Mutating a nanobody against flavodoxin

The target is flavodoxin from Porphyromonadaceae: MKTIGLLYSKSTAFTAEVGARIAEAWGEGIEYVDIDTARLEDVEKHSALILGTPTYFNGELPSAWSEFLPEVEDADFTGKKVAIYGPGDQVGSPMSFADGVGILAEFFEALGAEIVGRTSEEGYSYEQSLAAREGSFLGLILDPTNQPELTDRRLSAWVKELKRELV

The starting nanobody, numbered sequentially along its chain, is: QVQLVESGGGLVQAGGSLRLSCTASGRTRFIYKFAWFRQAPGKEREFLATVYWFGDYTYYMDSVKGRFTISRDKGKNTVYLQMDSLKPEDTAVYYCTAKDLIIPGYYYWGQGTQVTVSS

The two are predicted to dock like this:
Amino acid sequence: MKTIGLLYSKSTAFTAEVGARIAEAWGEGIEYVDIDTARLEDVEKHSALILGTPTYFNGELPSAWSEFLPEVEDADFTGKKVAIYGPGDQVGSPMSFADGVGILAEFFEALGAEIVGRTSEEGYSYEQSLAAREGSFLGLILDPTNQPELTDRRLSAWVKELKRELV
Amino acid sequence: QVQLVESGGGLVQAGGSLRLSCTASGRTRFIYKFAWFRQAPGKEREFLATVYWFGDYTYYMDSVKGRFTISRDKGKNTVYLQMDSLKPEDTAVYYCTAKDLIIPGYYYWGQGTQVTVSS
């Protein structure tokens, strides 16, 4: 049985809320992995991963991620599909809009992972994002501050597409 | 465990040009962007320009836009700052810095290279 690892920190409130909604919509075959306590073996056993992260101060990852990534920095993720989601604030942080999604994408690609679950830039207004590559986002970006009414539609569409890509 | 070494500073007349280099060594696999800062005597350190390692995006402060060009050579683990049309107000110590995908913030810094622009 193919399992999906759903990685985020419970201490990042909106990210965790979205993660719970992803798990509920996904149903069977998905397992939450708390990155605050996880080890490499908790990640390696999954055939695919869904990662959640907010973006902090000038485009940085939260400490939970920056403390976890060293645990896996020497691992080989060849053949593993990785999808990423996270909140951004396109008005408050237009020069680093959802950079955390981009940082995780670059990190796991460097380990051999295939980044999936890319989304359209349509409907967003920002100046610069590490999550943007060649006309699309490297994952799902939600903007609860400026576009809360779009969260449900964006998330539902993304989960539906991911189920097709990861199964 | 990344070391950054700047070079190329010196004395130049106003209107002249200099090219600064910053070579990274050590565990550079996860560095994703570089930046140049400068610090004039008695002033705060000032951000100038940045370049992303995994894309071609660059960004410049208005004070140097059009005169300075940041670029990189991935094969040499080197970032450059081409400085043209130099002015006496550009006199400062120039620092190279880098961000890592794992370690937050601009953690790695060079020791700096002096640029002096005479009138």

All structures and binding outcomes here are computer predictions, not measurements.

Design 1. Problem: Is G55W, in the binder's CDR2, predicted to bind more strongly or more weakly than the starting nanobody? Solution: More strongly. Glycine makes no steady contact, whereas tryptophan packs against target E106 and L130 and hydrogen-bonds to the L130 backbone. Binder Y57 also gains contacts with target L130 and the S129 backbone, although binder Y32 loses L130. The large ring probably fills unused space between a target helix and loop. This variant becomes the running best.

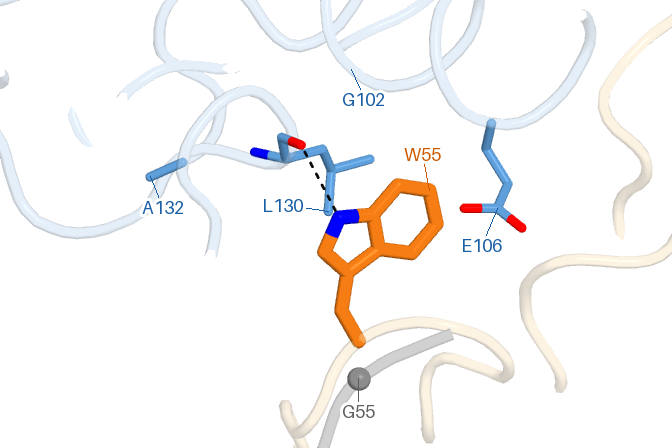
G55W near target G102, E106, L130 and A132, with the old side chain in gray, the new one in orange and target residues in blue. The close-ups each come from a single predicted structure, whose polar contacts are dashed; the text goes by what most predictions agree on, which may be fewer bonds.

Design 2. Problem: Where does F30Y/G105D, in CDR1 and CDR3, land in predicted binding relative to the running best? Solution: Below it. Binder F30 originally rests against target E73 and F107, and the G105 backbone hydrogen-bonds to target E60. The variant cannot be placed reliably, so its contacts are unknown. An aspartate near E60 might be repelled, but either mutation could be responsible, and neither is kept.

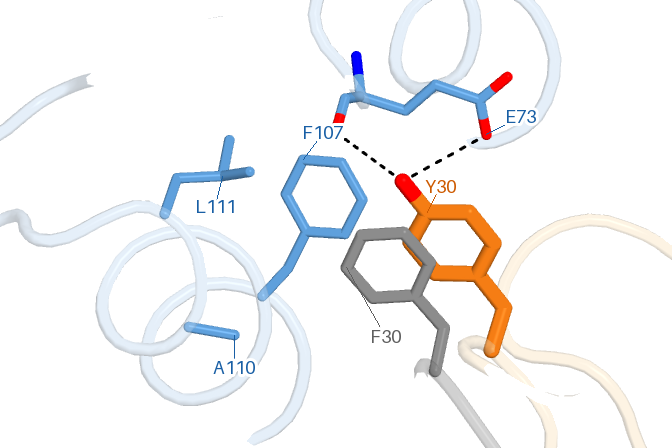
F30Y beside target E73, F107, A110 and L111.

Design 3. Problem: Can Y52H/F54G, both in CDR2, be expected to out-bind the running best? Solution: No, it falls short. Binder Y52 lies against target L130, and F54 against target E106. The variant has no dependable modelled pose. Shrinking one ring and deleting the other plausibly removes useful packing surface, though the two effects cannot be separated.

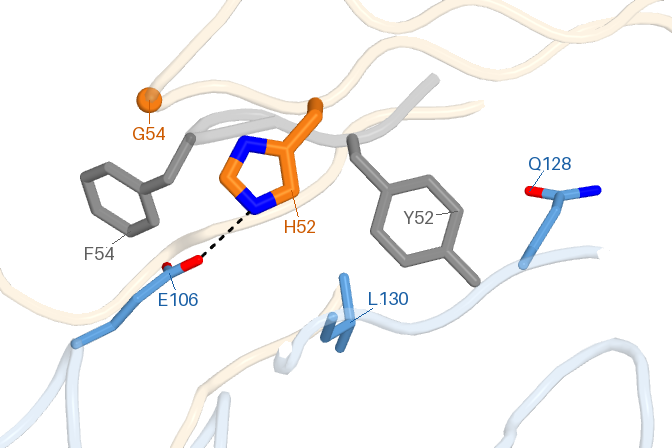
Y52H/F54G with target E106, Q128 and L130.

Design 4. Problem: Would the predictions prefer Y57A, in CDR2, over the running best? Solution: No, the running best is predicted to bind better. The tyrosine packs against target Q128 and L130 and hydrogen-bonds to the S129 backbone. Alanine keeps only the Q128 contact, and its methyl group probably offers this target loop too little. Y57 stays.

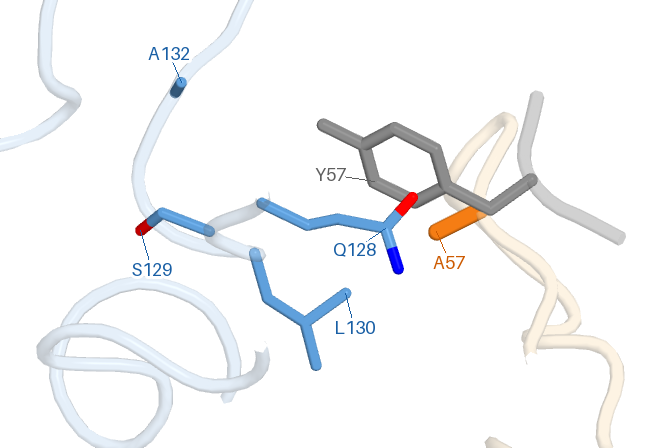
Y57A next to target Q128, S129, L130 and A132.

Design 5. Problem: Is Y52L a stronger or weaker predicted binder than the running best? Solution: Neither, it is about on par. Tyrosine packs against target L130, while leucine only grazes Q128 and L130. Binder Y57 loses its S129 hydrogen bond and L130 contact, but binder Y32 returns to L130, which may compensate. The ring at 52 appears dispensable, but the tie leaves Y52 in place.

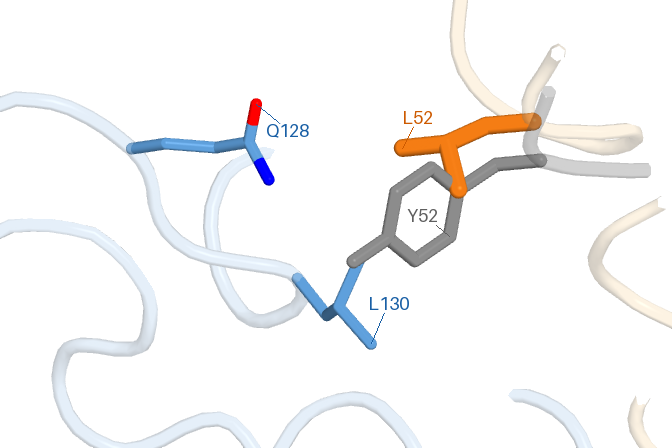
Y52L near target Q128 and L130.

Design 6. Problem: Where does the CDR2 pair Y57W/Y59A fall in predicted binding against the running best? Solution: On par. Tryptophan keeps the tyrosine's contact with target Q128 but loses those with S129 and L130. Binder position 59 has no steady contact before or after. Alanine at 57 loses the same contacts and fares worse, so the larger surface may help, although Y59A clouds the comparison. Neither mutation is kept.

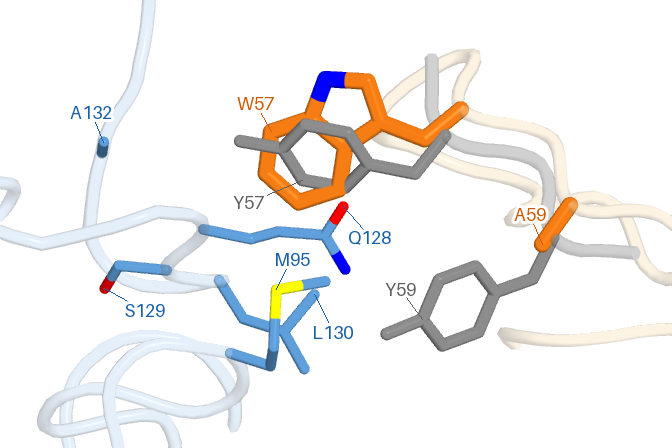
Y57W/Y59A with target M95, Q128, S129, L130 and A132.

Design 7. Problem: Can L101I/Y107D, both in CDR3, out-bind the running best in the predictions? Solution: Yes, it can. Leucine touches target I103, E106 and F107. Isoleucine keeps the two hydrophobic partners and drops the glutamate, while binder Y32 gains target I103. Binder position 107 makes no steady contact as either residue. Isoleucine's branching may suit this nonpolar helix face, but neither mutation can be credited alone. Both join G55W in the running best.

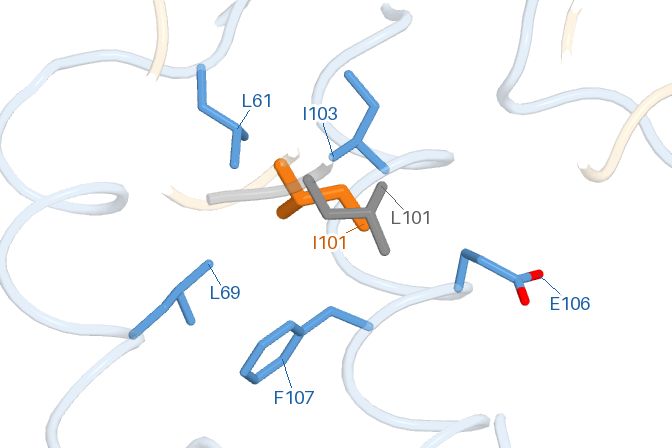
L101I among target L61, L69, I103, E106 and F107.

Design 8. Problem: Would Y57N be preferred over the running best for engaging the target? Solution: No, neither is predicted to bind better. Asparagine gives up tyrosine's contacts with target S129 and L130, but still packs against Q128 and adds a hydrogen bond to it. Elsewhere, binder Y59, K99 and I102 pick up target M95, E60 and L69, respectively. These gains may offset the lost ring, so aromatic bulk does not seem essential at 57. The running best is unchanged.

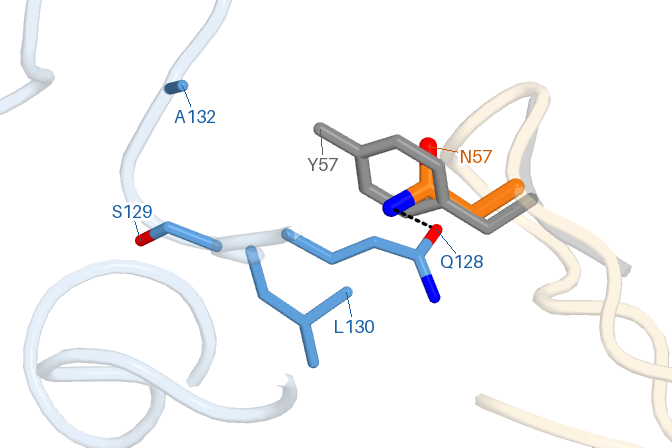
Y57N beside target Q128, S129, L130 and A132.

Design 9. Problem: Is F54L expected to bind more strongly or more weakly than the running best? Solution: More weakly. Both side chains pack against target E106, so the contacts do not explain the drop. A flat ring may cover the glutamate's carbon chain better than leucine does. F54 stays.

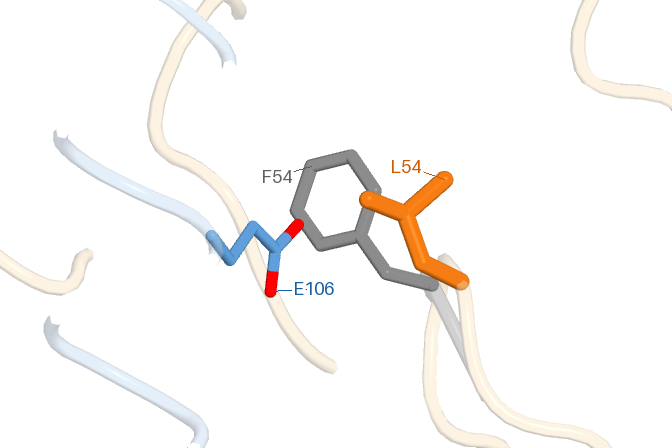
F54L next to target E106.

Design 10. Problem: Where does I103S, in the binder's CDR3, land in predicted binding relative to the running best? Solution: Above it. Neither isoleucine nor serine touches the target steadily here, so the contacts give no explanation. A small polar residue may suit solvent exposure or the loop's shape better. I103S is carried forward.

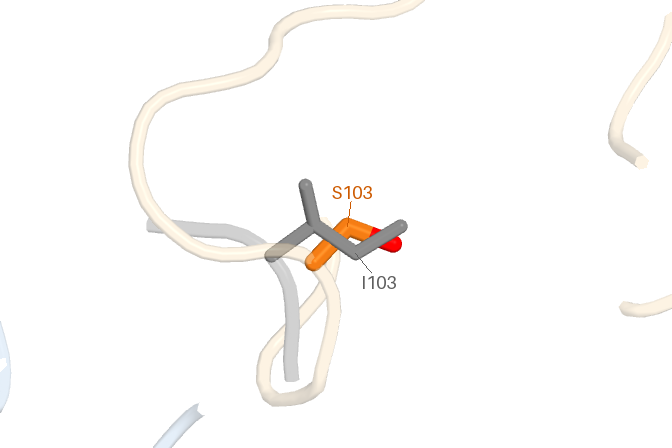
I103S, with no target residue close enough to be drawn.

Design 11. Problem: Can I102W, in CDR3, be expected to out-bind the running best? Solution: No, it falls short. Isoleucine packs against target P70 and F107. Tryptophan keeps both, reaches S66 and E73, and hydrogen-bonds to S66 through its backbone. Binder F30 and G105 gain contacts with target E73 and E60, respectively, while binder P104 loses S66. More contacts need not mean a better fit, and the bulky ring may unsettle how CDR3 sits between the target helices. I102 stays.

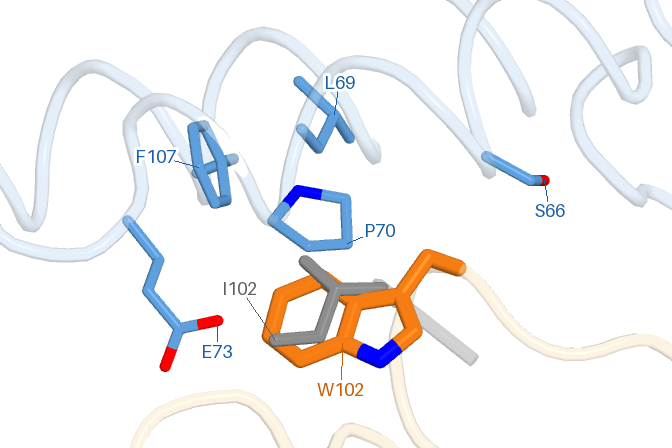
I102W with target S66, L69, P70, E73 and F107.

Design 12. Problem: Would the predictions prefer D100S, in CDR3, over the running best? Solution: Yes, it is predicted to bind better. Position 100 has no steady target contact as either residue, but binder W55 now packs against target I103 and binder P104 against target S63. The effect seems indirect: serine may let the loop settle differently, or removing a negative charge may help near this acidic surface. D100S joins the running best.

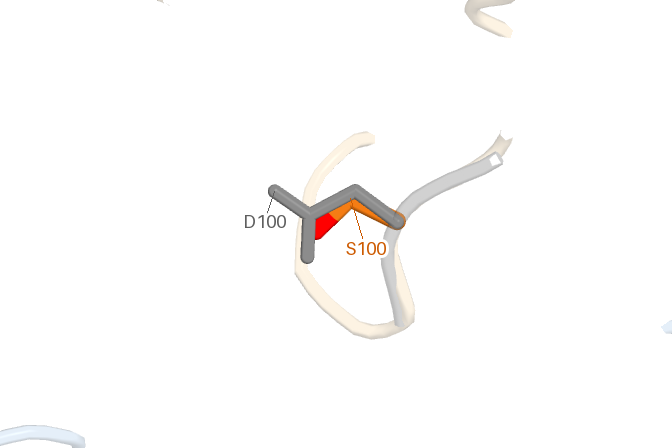
D100S, with no target residue near enough to be shown.

Design 13. Problem: Is Y52Q/Y57Q a stronger or weaker predicted binder than the running best? Solution: Far weaker. Q52 preserves the contact with target L130, but Q57 merely brushes Q128 and S129, where tyrosine packs against Q128 and L130. Binder F30 gains target E73, yet W55 loses target I103, K99 loses E60, and the I101 backbone loses a hydrogen bond to S66. Each position tolerates another substitution alone, so losing both rings to flexible glutamines may be what loosens the interface. The blame cannot be divided, and both tyrosines stay.

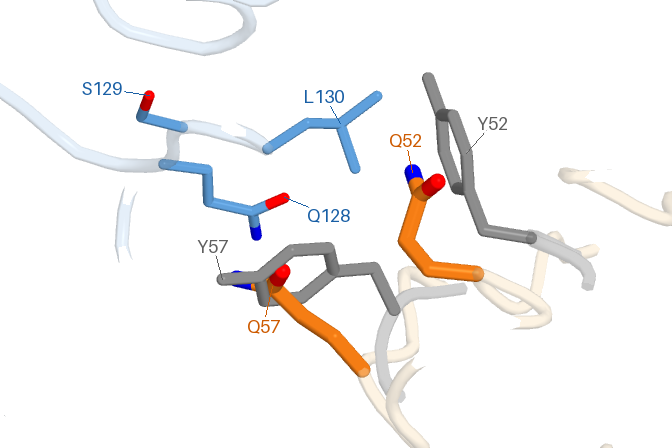
Y52Q/Y57Q near target Q128, S129 and L130.

Design 14. Problem: Where does I102A fall in predicted binding against the running best? Solution: Far below it. Isoleucine at this stage packs against target L69, P70 and F107, whereas alanine only skims S66, P70 and E73. Binder W55, K99 and I101 also lose their contacts with target I103, E60 and S66, respectively. Since tryptophan fares worse too, this hydrophobic patch seems to need a medium-sized side chain. I102 is retained.

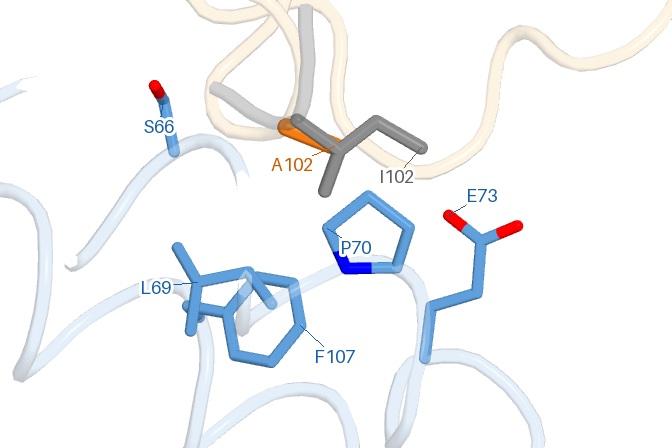
I102A among target S66, L69, P70, E73 and F107.

Design 15. Problem: Can W55S out-bind the running best in the predictions? Solution: No, it falls far short. Tryptophan packs against target I103, E106 and L130 and hydrogen-bonds to the L130 backbone, while serine hardly reaches L130. Binder F30 loses target A110, Y57 loses L130, and I101 loses its S66 hydrogen bond. Like glycine, serine is probably too small to bridge helix and loop. W55 stays.

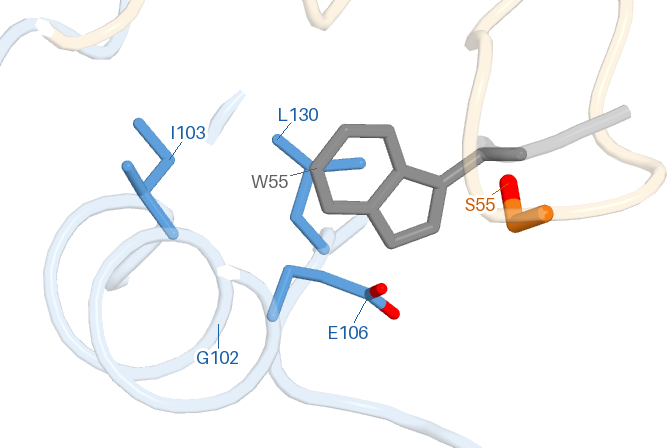
W55S with target G102, I103, E106 and L130.

The overall best is design 12, which carries G55W/D100S/L101I/I103S/Y107D. It has a confidently modelled interface and is predicted to bind far better than the starting nanobody.

Its sequence is: QVQLVESGGGLVQAGGSLRLSCTASGRTRFIYKFAWFRQAPGKEREFLATVYWFWDYTYYMDSVKGRFTISRDKGKNTVYLQMDSLKPEDTAVYYCTAKSIISPGYDYWGQGTQVTVSS

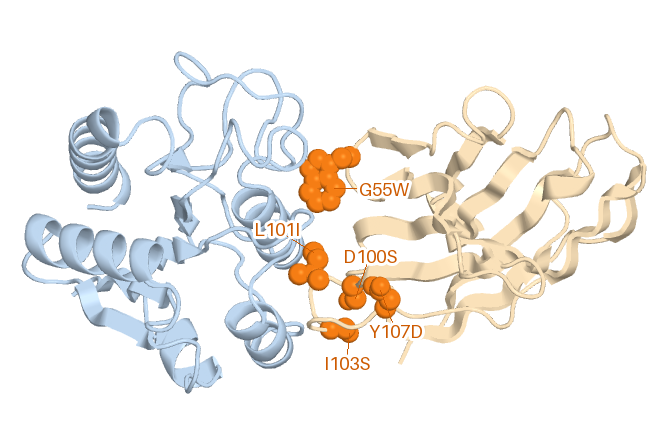
The final complex, with the target in pale blue, the binder in pale orange and side chains that differ from the start as orange spheres.

The predictions favor a binder that covers the target's hydrophobic helix faces and reaches the Q128–L130 loop. The clearest needs are a large ring at binder 55, where tryptophan spans target I103, E106 and L130, and a medium hydrophobic side chain at 102, where isoleucine meets L69, P70 and F107. Phenylalanine at 54 is preferred to leucine against E106. Binder I101, adopted together with D107, lies on target I103 and F107. Binder F30, Y32 and P104 extend the packing, while R27 forms a salt bridge with target E73, R29 hydrogen-bonds to the target backbone and K99 rests against E60, though none of these five is tested alone.

Binder positions 52 and 57 are more forgiving, accepting leucine and asparagine, respectively. Serine is favored at binder 100 and 103, even without steady target contact. The predictions argue against small residues at 55, alanine or tryptophan at 102, alanine at 57, and the pairs Y52Q/Y57Q, Y52H/F54G and F30Y/G105D.